Improving a minibinder against a GspH domain protein, change by change

The target is a general secretion pathway GspH domain-containing protein from Desulfohalobium retbaense, and the binder is a 94-residue minibinder. All structures here are modeled, and every effect on binding is a prediction drawn from them.

Target sequence: MISSQGAELRSAVRSTRSHLMQARLEALKRYSTITFSLSQNGYNATNSDGNVLLFSKKFPRGVSAVVSSENEEFNFTPLGVVKNKNGRAKSFVFDVKNNKNDSVRMRISAAGNIKVMD

Starting binder: MYRFIIDITVRDASIPGIDSDEVIVEVDADELPLEIADELIEEYKQKFIKKHNLPTDFKLVEASVEGNTHFKVYRSGGIILVVVLDILEVREVN

This is the structural model for those sequences.
């Protein structure tokens, strides 16, 4: 039996993966850098070349991301490479959790591969 | 002895999709030696070149190591290959 809190976590993870994929595709399509910014309470994506907000999302109540600082930023660049704010190719890992301490790990490869590691 | 669980991803920047593989390496060091990482990158680059019948004259044009991510970009004419080696886990064994 799947609890509602577990279902909300899995739904949030699917949405996050879908939005990460959307950000990657936008970078390819527009030949632009898309900055994905992740915080404990949600995430947004901005086309940095034009300072255009693509989307801003909050996690459902009781769902949060585990981030090493107040904000984790990474850039989807043209040709699909993921870079940190210093312009260096870097893979990123973060956890999404609920109030019951169920968690799902997500990884974004510097090559642009987005995986759910559960 | 340390066990490294490694993801190696190779991609042609012009082709959709990504080839990846998980590799386990055990060495008597708590950091992956650079020569081993470079050998794995070269091995998987060559496998990709052979699989896709690509040219054999790729030249390295960019390389970096940031944390657990080893990144190299190669070019042959209009073809760009991106190779990423990620250390996913390091665990002492025995």
């Amino acid at each position: 039996m799947i609890s509602s809190q577990g279902a909300e976590l899995r739904s949030a993870v699917r949405s996050t993966r879908s939005h990460l994929m959307q950000a990657r595709l936008e970078a390819l399509k527009r030949y632009s850098t898309i900055t994905f910014s992740l915080s404990q309470n949600g995430y947004n994506a901005t086309n940095s070349d034009g300072n255009v907000l693509l989307f801003s999302k909050k996690f459902p109540r009781g769902v949060s991301a585990v981030v090493s600082s107040e904000n984790e930023e990474f850039n989807f660049t043209p040709l699909g490479v993921v870079k940190n704010k210093n312009g260096r190719a870097k893979s990123f890992v973060f956890d999404v959790k609920n109030n019951k301490n169920d968690s799902v790990r997500m990884r974004i490869s510097a090559a642009g591969n987005i995986k759910v590691m559960d | 002895m340390y066990r490294f669980i490694i993801d190696i991803t190779v991609r042609d920047a012009s082709i959709p999709g990504i080839d990846s593989d998980e590799v386990i390496v055990e060495v008597d060091a708590d950091e992956l030696p650079l020569e081993i990482a470079d050998e794995l990158i070269e091995e998987y680059k060559q496998k990709f070149i052979k699989k896709h019948n690509l040219p054999t004259d790729f030249k390295l044009v960019e390389a970096s190591v940031e944390g657990n991510t080893h990144f190299k970009v190669y070019r042959s004419g209009g073809i760009i290959l991106v190779v990423v080696l990620d250390i996913l886990e390091v665990r002492e064994v025995n």

The site on the target includes strand residues Val81, Lys83, Arg107, Ser109, Asn113 and Lys115, loop residues Leu79, Asn84, Arg88 to Ser91, Ala110 and Ala111, and helical Arg24 and Leu28. Each design alters the working design, the best so far, and is compared with it. Changes are always to the binder, and the partners they touch belong to the target.

The first change is Thr9Glu, in the binder's first strand, where threonine rests against Ala111. Predicted binding is much stronger, and this becomes the working design. Glu9 forms salt bridges with Arg107 and Lys115 and hydrogen bonds with Ser109 and Asn113, probably because its longer, negative side chain can reach and complement this positive, polar patch. The binder's Glu62 also pairs with Lys83.

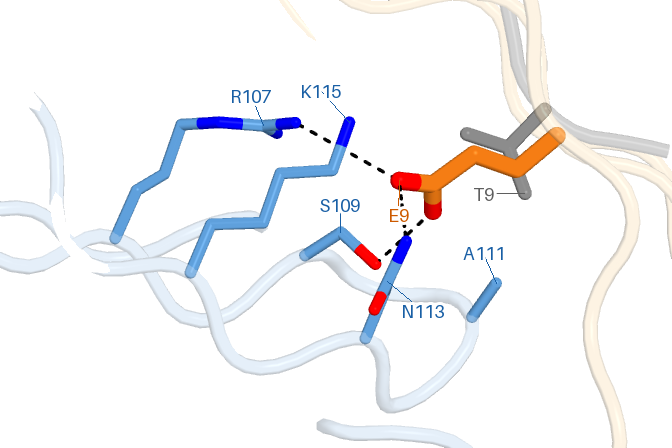
Thr9Glu near target Arg107, Ser109, Asn113 and Lys115, with the old side chain gray, the new one orange and target residues blue. Only one of the repeated predictions is pictured each time, with dashes for its possible hydrogen bonds; some don't hold up in repeat predictions, and the text doesn't count them.

Asp30Glu lengthens a loop residue that has no stable contact with the target. The design ranks about the same and is not kept. Glu30 finds no partner either.

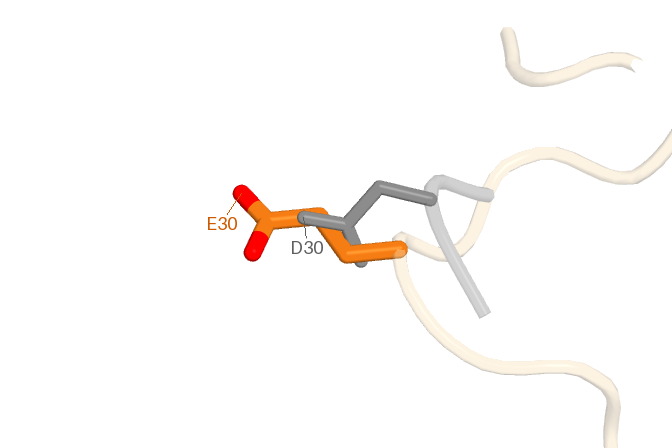
Asp30Glu, with no target residue near enough to draw.

Glu22Asp shortens a second-strand residue that makes no lasting contact in this model. The change is predicted to be harmless but brings no gain, so Glu22 stays. Aspartate likewise remains free of the target.

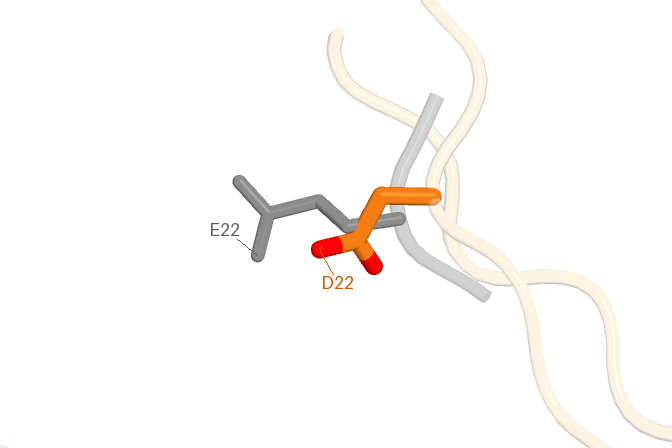
Glu22Asp, with no target residue in range.

Glu9Pro and Leu88Gln come together. Glu9 holds the patch around Arg107 and Lys115, while Leu88, in the fifth strand, lies against Arg107. The design ranks far worse, and no reliable complex emerges. Proline removes the charge and may disturb the strand, though the glutamine could share the blame.

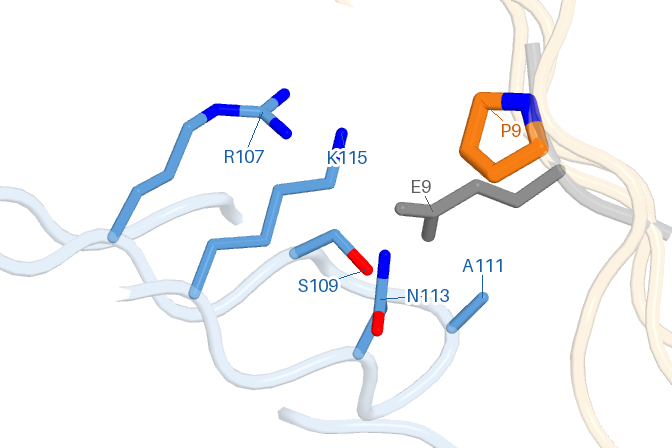
Glu9Pro beside target Arg107, Ser109, Asn113 and Lys115.

Asp19Pro replaces a second-strand residue with no regular partner. Predicted binding is essentially unchanged, and Asp19 is retained. Proline makes no contact, and shifts elsewhere may cancel out: the binder's Glu22 picks up Arg107 and Lys115 as Glu9 lets go of Arg107.

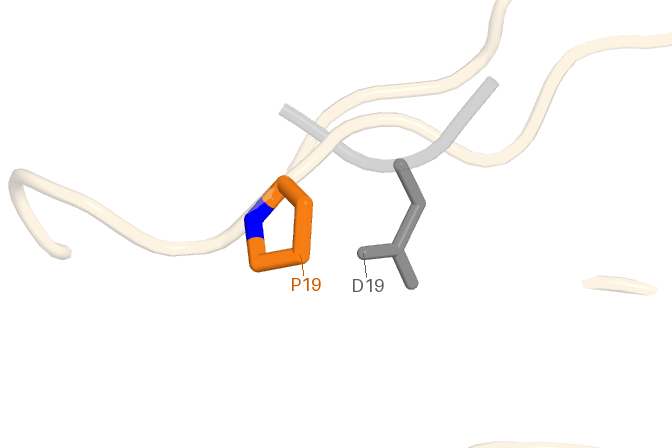
Asp19Pro, with no target residue close enough to show.

The next design combines Arg11Ile and Val73Met. Arg11 hydrogen bonds to the Leu79 backbone and touches Ala111, but lies near the positive Arg24; Val73, in the fourth strand, has no steady partner. The pair is predicted to improve binding, and both enter the working design. Ile11 only grazes Ala111, and Met73 brushes Leu79. Relief of charge repulsion is a plausible reason, though neither change is tested alone. The binder's Glu22 now pairs with Lys115, while Glu9 loses its bridge to Arg107.

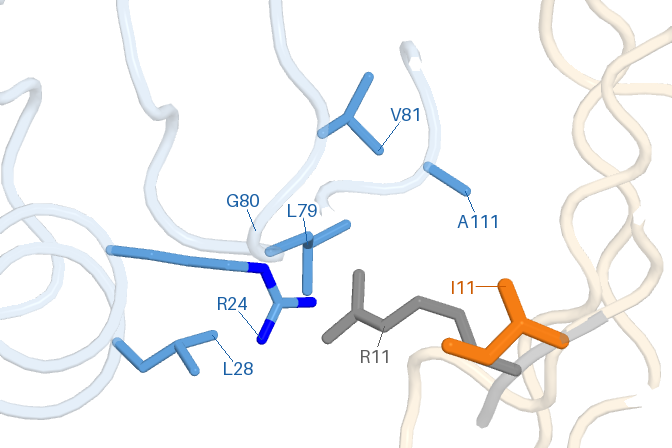
Arg11Ile near target Arg24, Leu28, Leu79 and Ala111.

Glu62Ile alters the third-strand residue that forms a salt bridge with Lys83. Predicted binding is much weaker, and the model cannot place the binder with confidence. Isoleucine has no charge to offer the lysine, which suggests that this pairing helps anchor the complex.

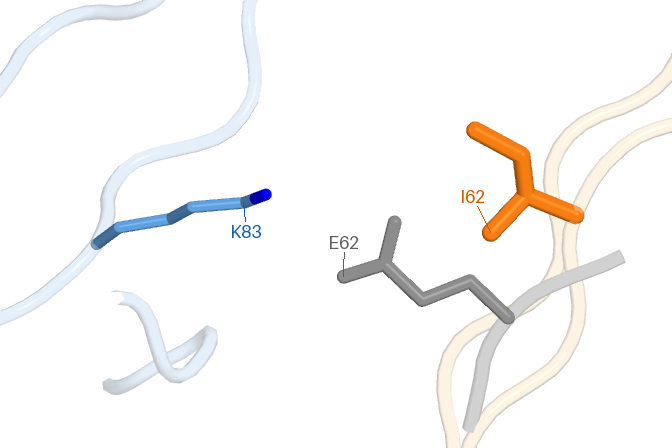
Glu62Ile next to target Lys83.

Ile18Gly and Val65Ile change a loop and a third-strand position, neither in steady contact with the target. The design ranks worse. The new residues make no contact either, so the cause is unclear, although the binder's Glu22 loses its bridge to Lys115.

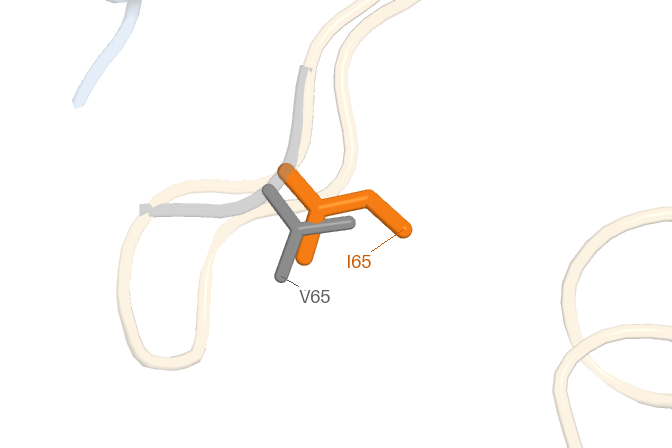
Val65Ile, with no target residue near enough to draw.

Glu22Ala is paired with Glu66Gly. Glu22 bridges to Lys115, and Glu66, in the third strand, bridges to Arg88, hydrogen bonds to the target's Asn84 and leans on Lys90. Together they are predicted to impair binding severely. The small replacements hardly reach the basic side chains, so lost charge pairing is the likely cost.

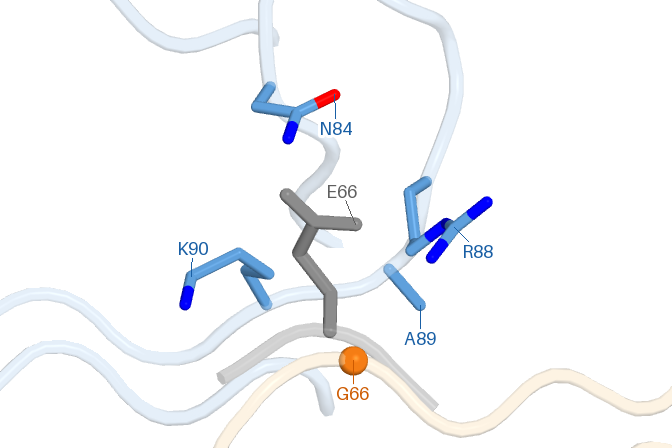
Glu66Gly facing target Asn84, Arg88 and Lys90.

Thr69Val and Val82Leu follow. Thr69, in the fourth strand, rests on Lys90 and hydrogen bonds to the Ser91 backbone; Val82, in the fifth, skims Val81 and Ala111. This design is far inferior by the score and yields no dependable binding arrangement. Valine lacks threonine's hydroxyl, and leucine may crowd its neighbors; either could be responsible.

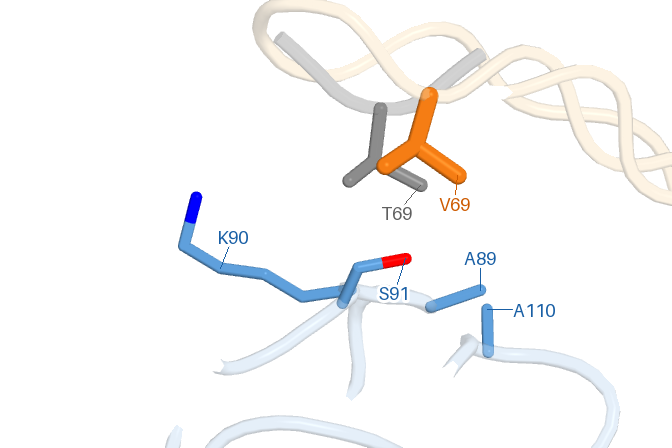
Thr69Val beside target Ala89, Lys90 and Ser91.

Phe71Met and Val84Glu replace nonpolar strand residues: Phe71 sits on Val81 and Ala89, and Val84 on Ala110 and Ala111. The combination is predicted to be very harmful, leaving the binder's position uncertain. Losing the aromatic ring, placing a charge against the alanines, or both may account for it.

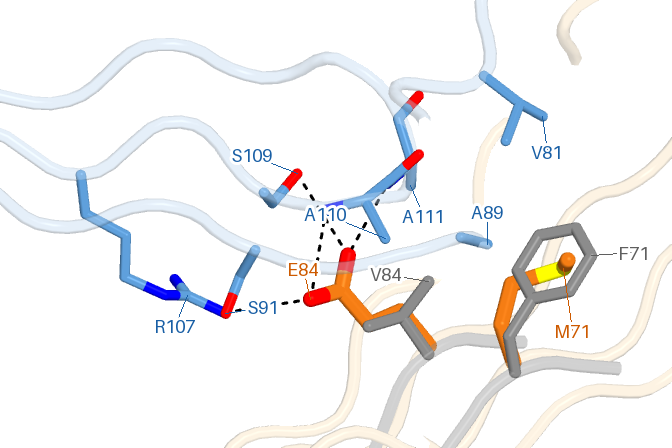
Phe71Met and Val84Glu near target Val81, Ala89, Ala110 and Ala111.

In Ser64Thr with Glu66Lys, the old serine just reaches Ala89, while the glutamate engages the target's Asn84, Arg88 and Lys90. The result ranks far worse. Thr64 meets Arg88, and Lys66 still lies along Arg88 and Lys90, but the salt bridge and hydrogen bond are gone. A positive charge probably suits this basic loop poorly, though the threonine's share is unknown.

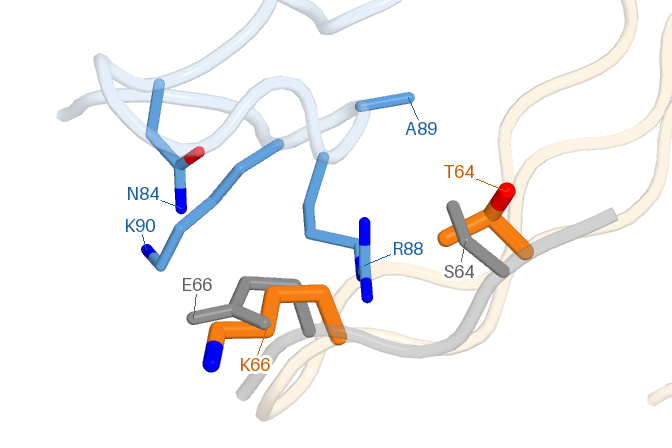
Ser64Thr and Glu66Lys by target Asn84, Arg88, Ala89 and Lys90.

Glu22Leu and Glu62Asp change the partners of Lys115 and Lys83, respectively. Predicted binding is weaker. Leu22 has no lasting contact, and Asp62 scarcely reaches Lys83, which suggests that position 62 needs length as well as charge.

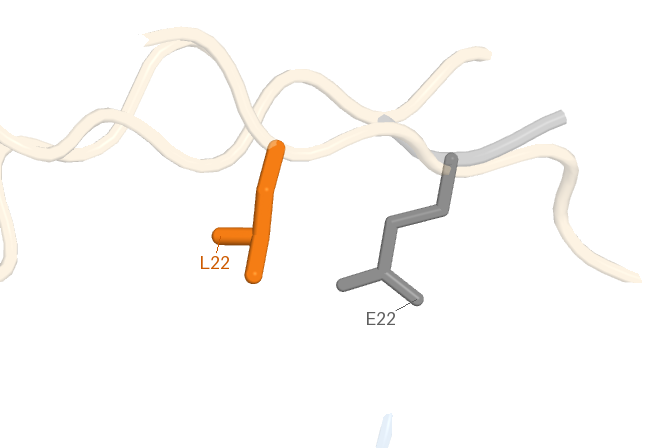
Glu22Leu, with the old binder laid onto the new pose and no target residue in range.

Glu22Lys reverses the charge facing Lys115, and the accompanying Leu88Ala trims the side chain resting on Arg107. The design is inferior by the score. Neither new residue holds on to the target, plausibly because lysine repels lysine and alanine is too short.

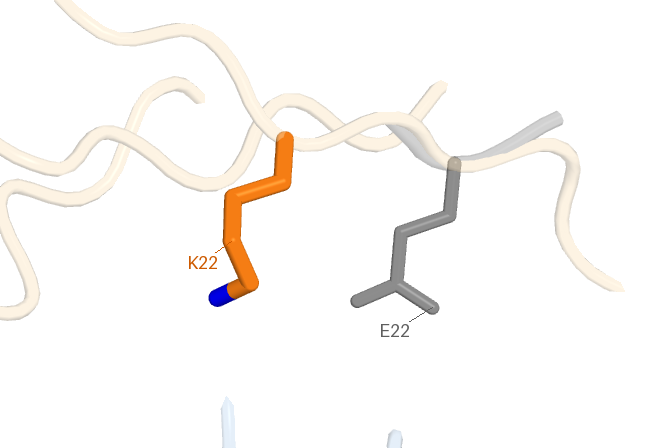
Glu22Lys, with the old binder overlaid on the new pose and no target residue close enough to show.

Glu22Asp returns, now in a working design where Glu22 pairs with Lys115. It ranks about level and is not adopted. Asp22 keeps the salt bridge, so either acid seems to serve here.

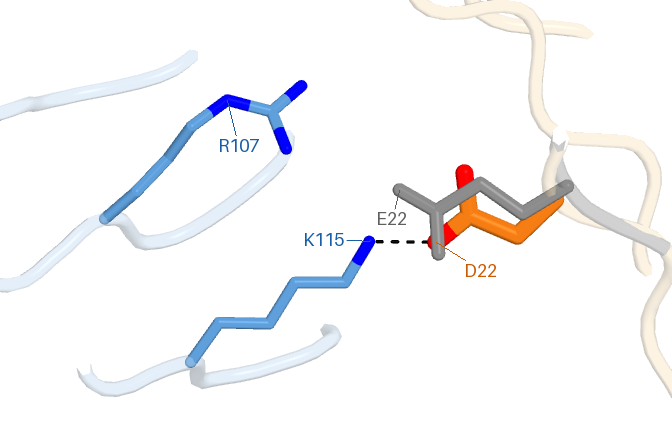
Glu22Asp near target Arg107 and Lys115.

Glu22Leu is next combined with Phe71Val, changing the partner of Lys115 and the ring that covers Val81 and Ala89. Predicted binding is far weaker. Leu22 again loses the bridge, and Val71 keeps only Ala89. The binder's Glu66 and Thr69 also lose their hydrogen bonds, so the ring may help seat this part of the sheet, although its effect is not isolated.

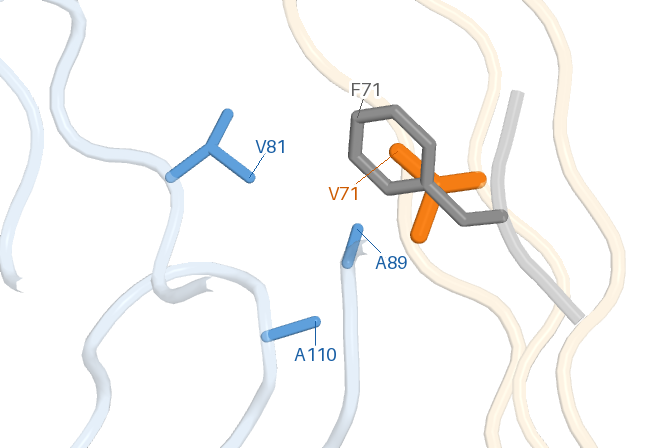
Phe71Val against target Val81, Ala89 and Ala110.

Asp86Tyr replaces a fifth-strand residue that hydrogen bonds to Ser91 and forms a salt bridge with Arg107. The change is predicted to impair binding greatly. Tyrosine lies against Ser91, Val93 and Arg107 but makes neither polar link, and the binder's Ile80 and Leu88 lose their hold on Leu79 and Arg107. Added bulk apparently cannot replace a well-placed charge.

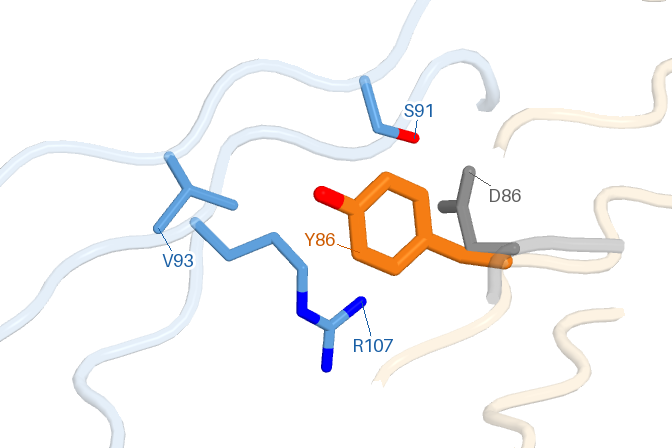
Asp86Tyr among target Ser91, Val93 and Arg107.

Glu62Leu and Glu66Asp alter the acids paired with Lys83 and Arg88. The design ranks far worse. Asp66 preserves the glutamate's contacts and adds a backbone hydrogen bond to Lys90, whereas Leu62 loses Lys83. Given the result of Glu62Ile alone, position 62 is the likelier cause.

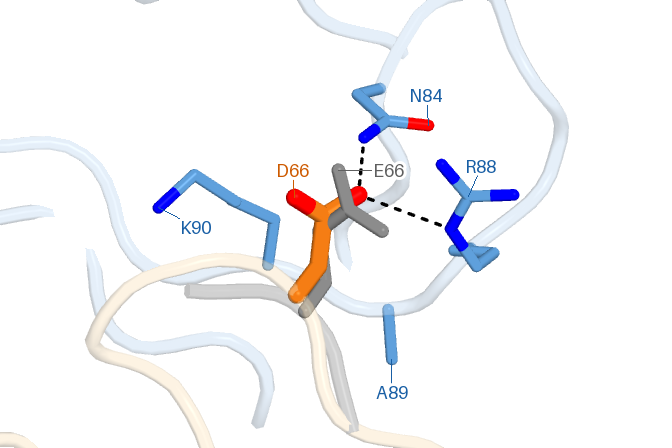
Glu66Asp beside target Asn84, Arg88 and Lys90.

Glu22Asp is tried with Val84Asn, at the partner of Lys115 and the valine lying on Ala110 and Ala111. Predicted binding is stronger, and both changes are kept. Asp22 retains its bridge, the binder's Asn84 rests on Ala110, and its Asp7 and Glu9 gain salt bridges to Lys115. Since Glu22Asp alone makes no difference, the asparagine probably drives the gain, though its own contacts do not explain why.

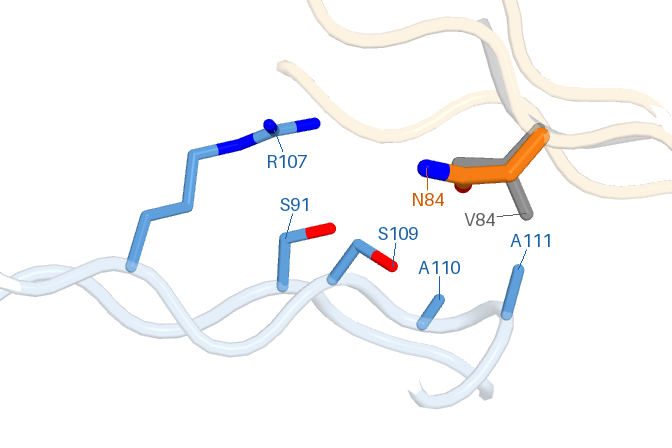
Val84Asn near target Ser91, Arg107, Ser109, Ala110 and Ala111.

This is the best design overall. It carries Thr9Glu, Arg11Ile, Glu22Asp, Val73Met and Val84Asn, ranks far better than the start, and has a confidently modeled interface.

Final binder: MYRFIIDIEVIDASIPGIDSDDVIVEVDADELPLEIADELIEEYKQKFIKKHNLPTDFKLVEASVEGNTHFKMYRSGGIILVVNLDILEVREVN

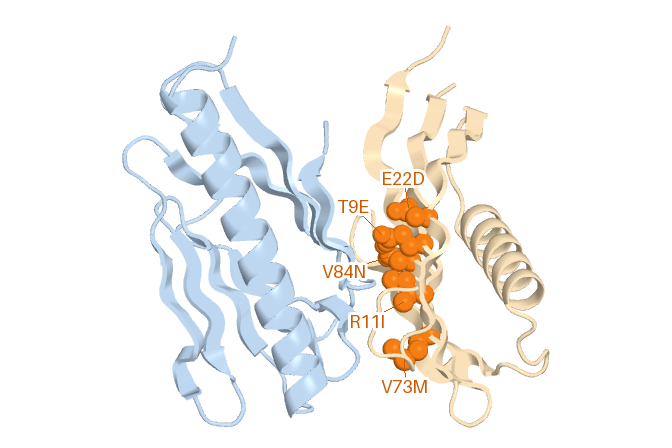
The final complex, with the target pale blue, the binder pale orange and side chains that differ from the start as orange spheres.

The predictions favor a binder that meets this target's positive charges with acids. The clearest cases are Glu9 toward Lys115, Ser109 and Asn113, Glu62 toward Lys83, and Asp86 toward Arg107 and Ser91. Binder Asp7 also pairs with Arg107 and Lys115, and either acid can link position 22 to Lys115 or position 66 to Arg88.

On evidence from paired changes, the models also favor the Phe71 ring over the target's Val81 and Ala89, the Thr69 hydroxyl at its Ser91 backbone, and Leu88 against its Arg107. Nonpolar residues appear to suit binder positions 11 and 73, near Ala111 and Leu79, and a compact, neutral asparagine suits position 84. The predictions argue against positive side chains facing the target's arginines and lysines, against trading paired acids for hydrophobic or tiny residues, and against proline at position 9.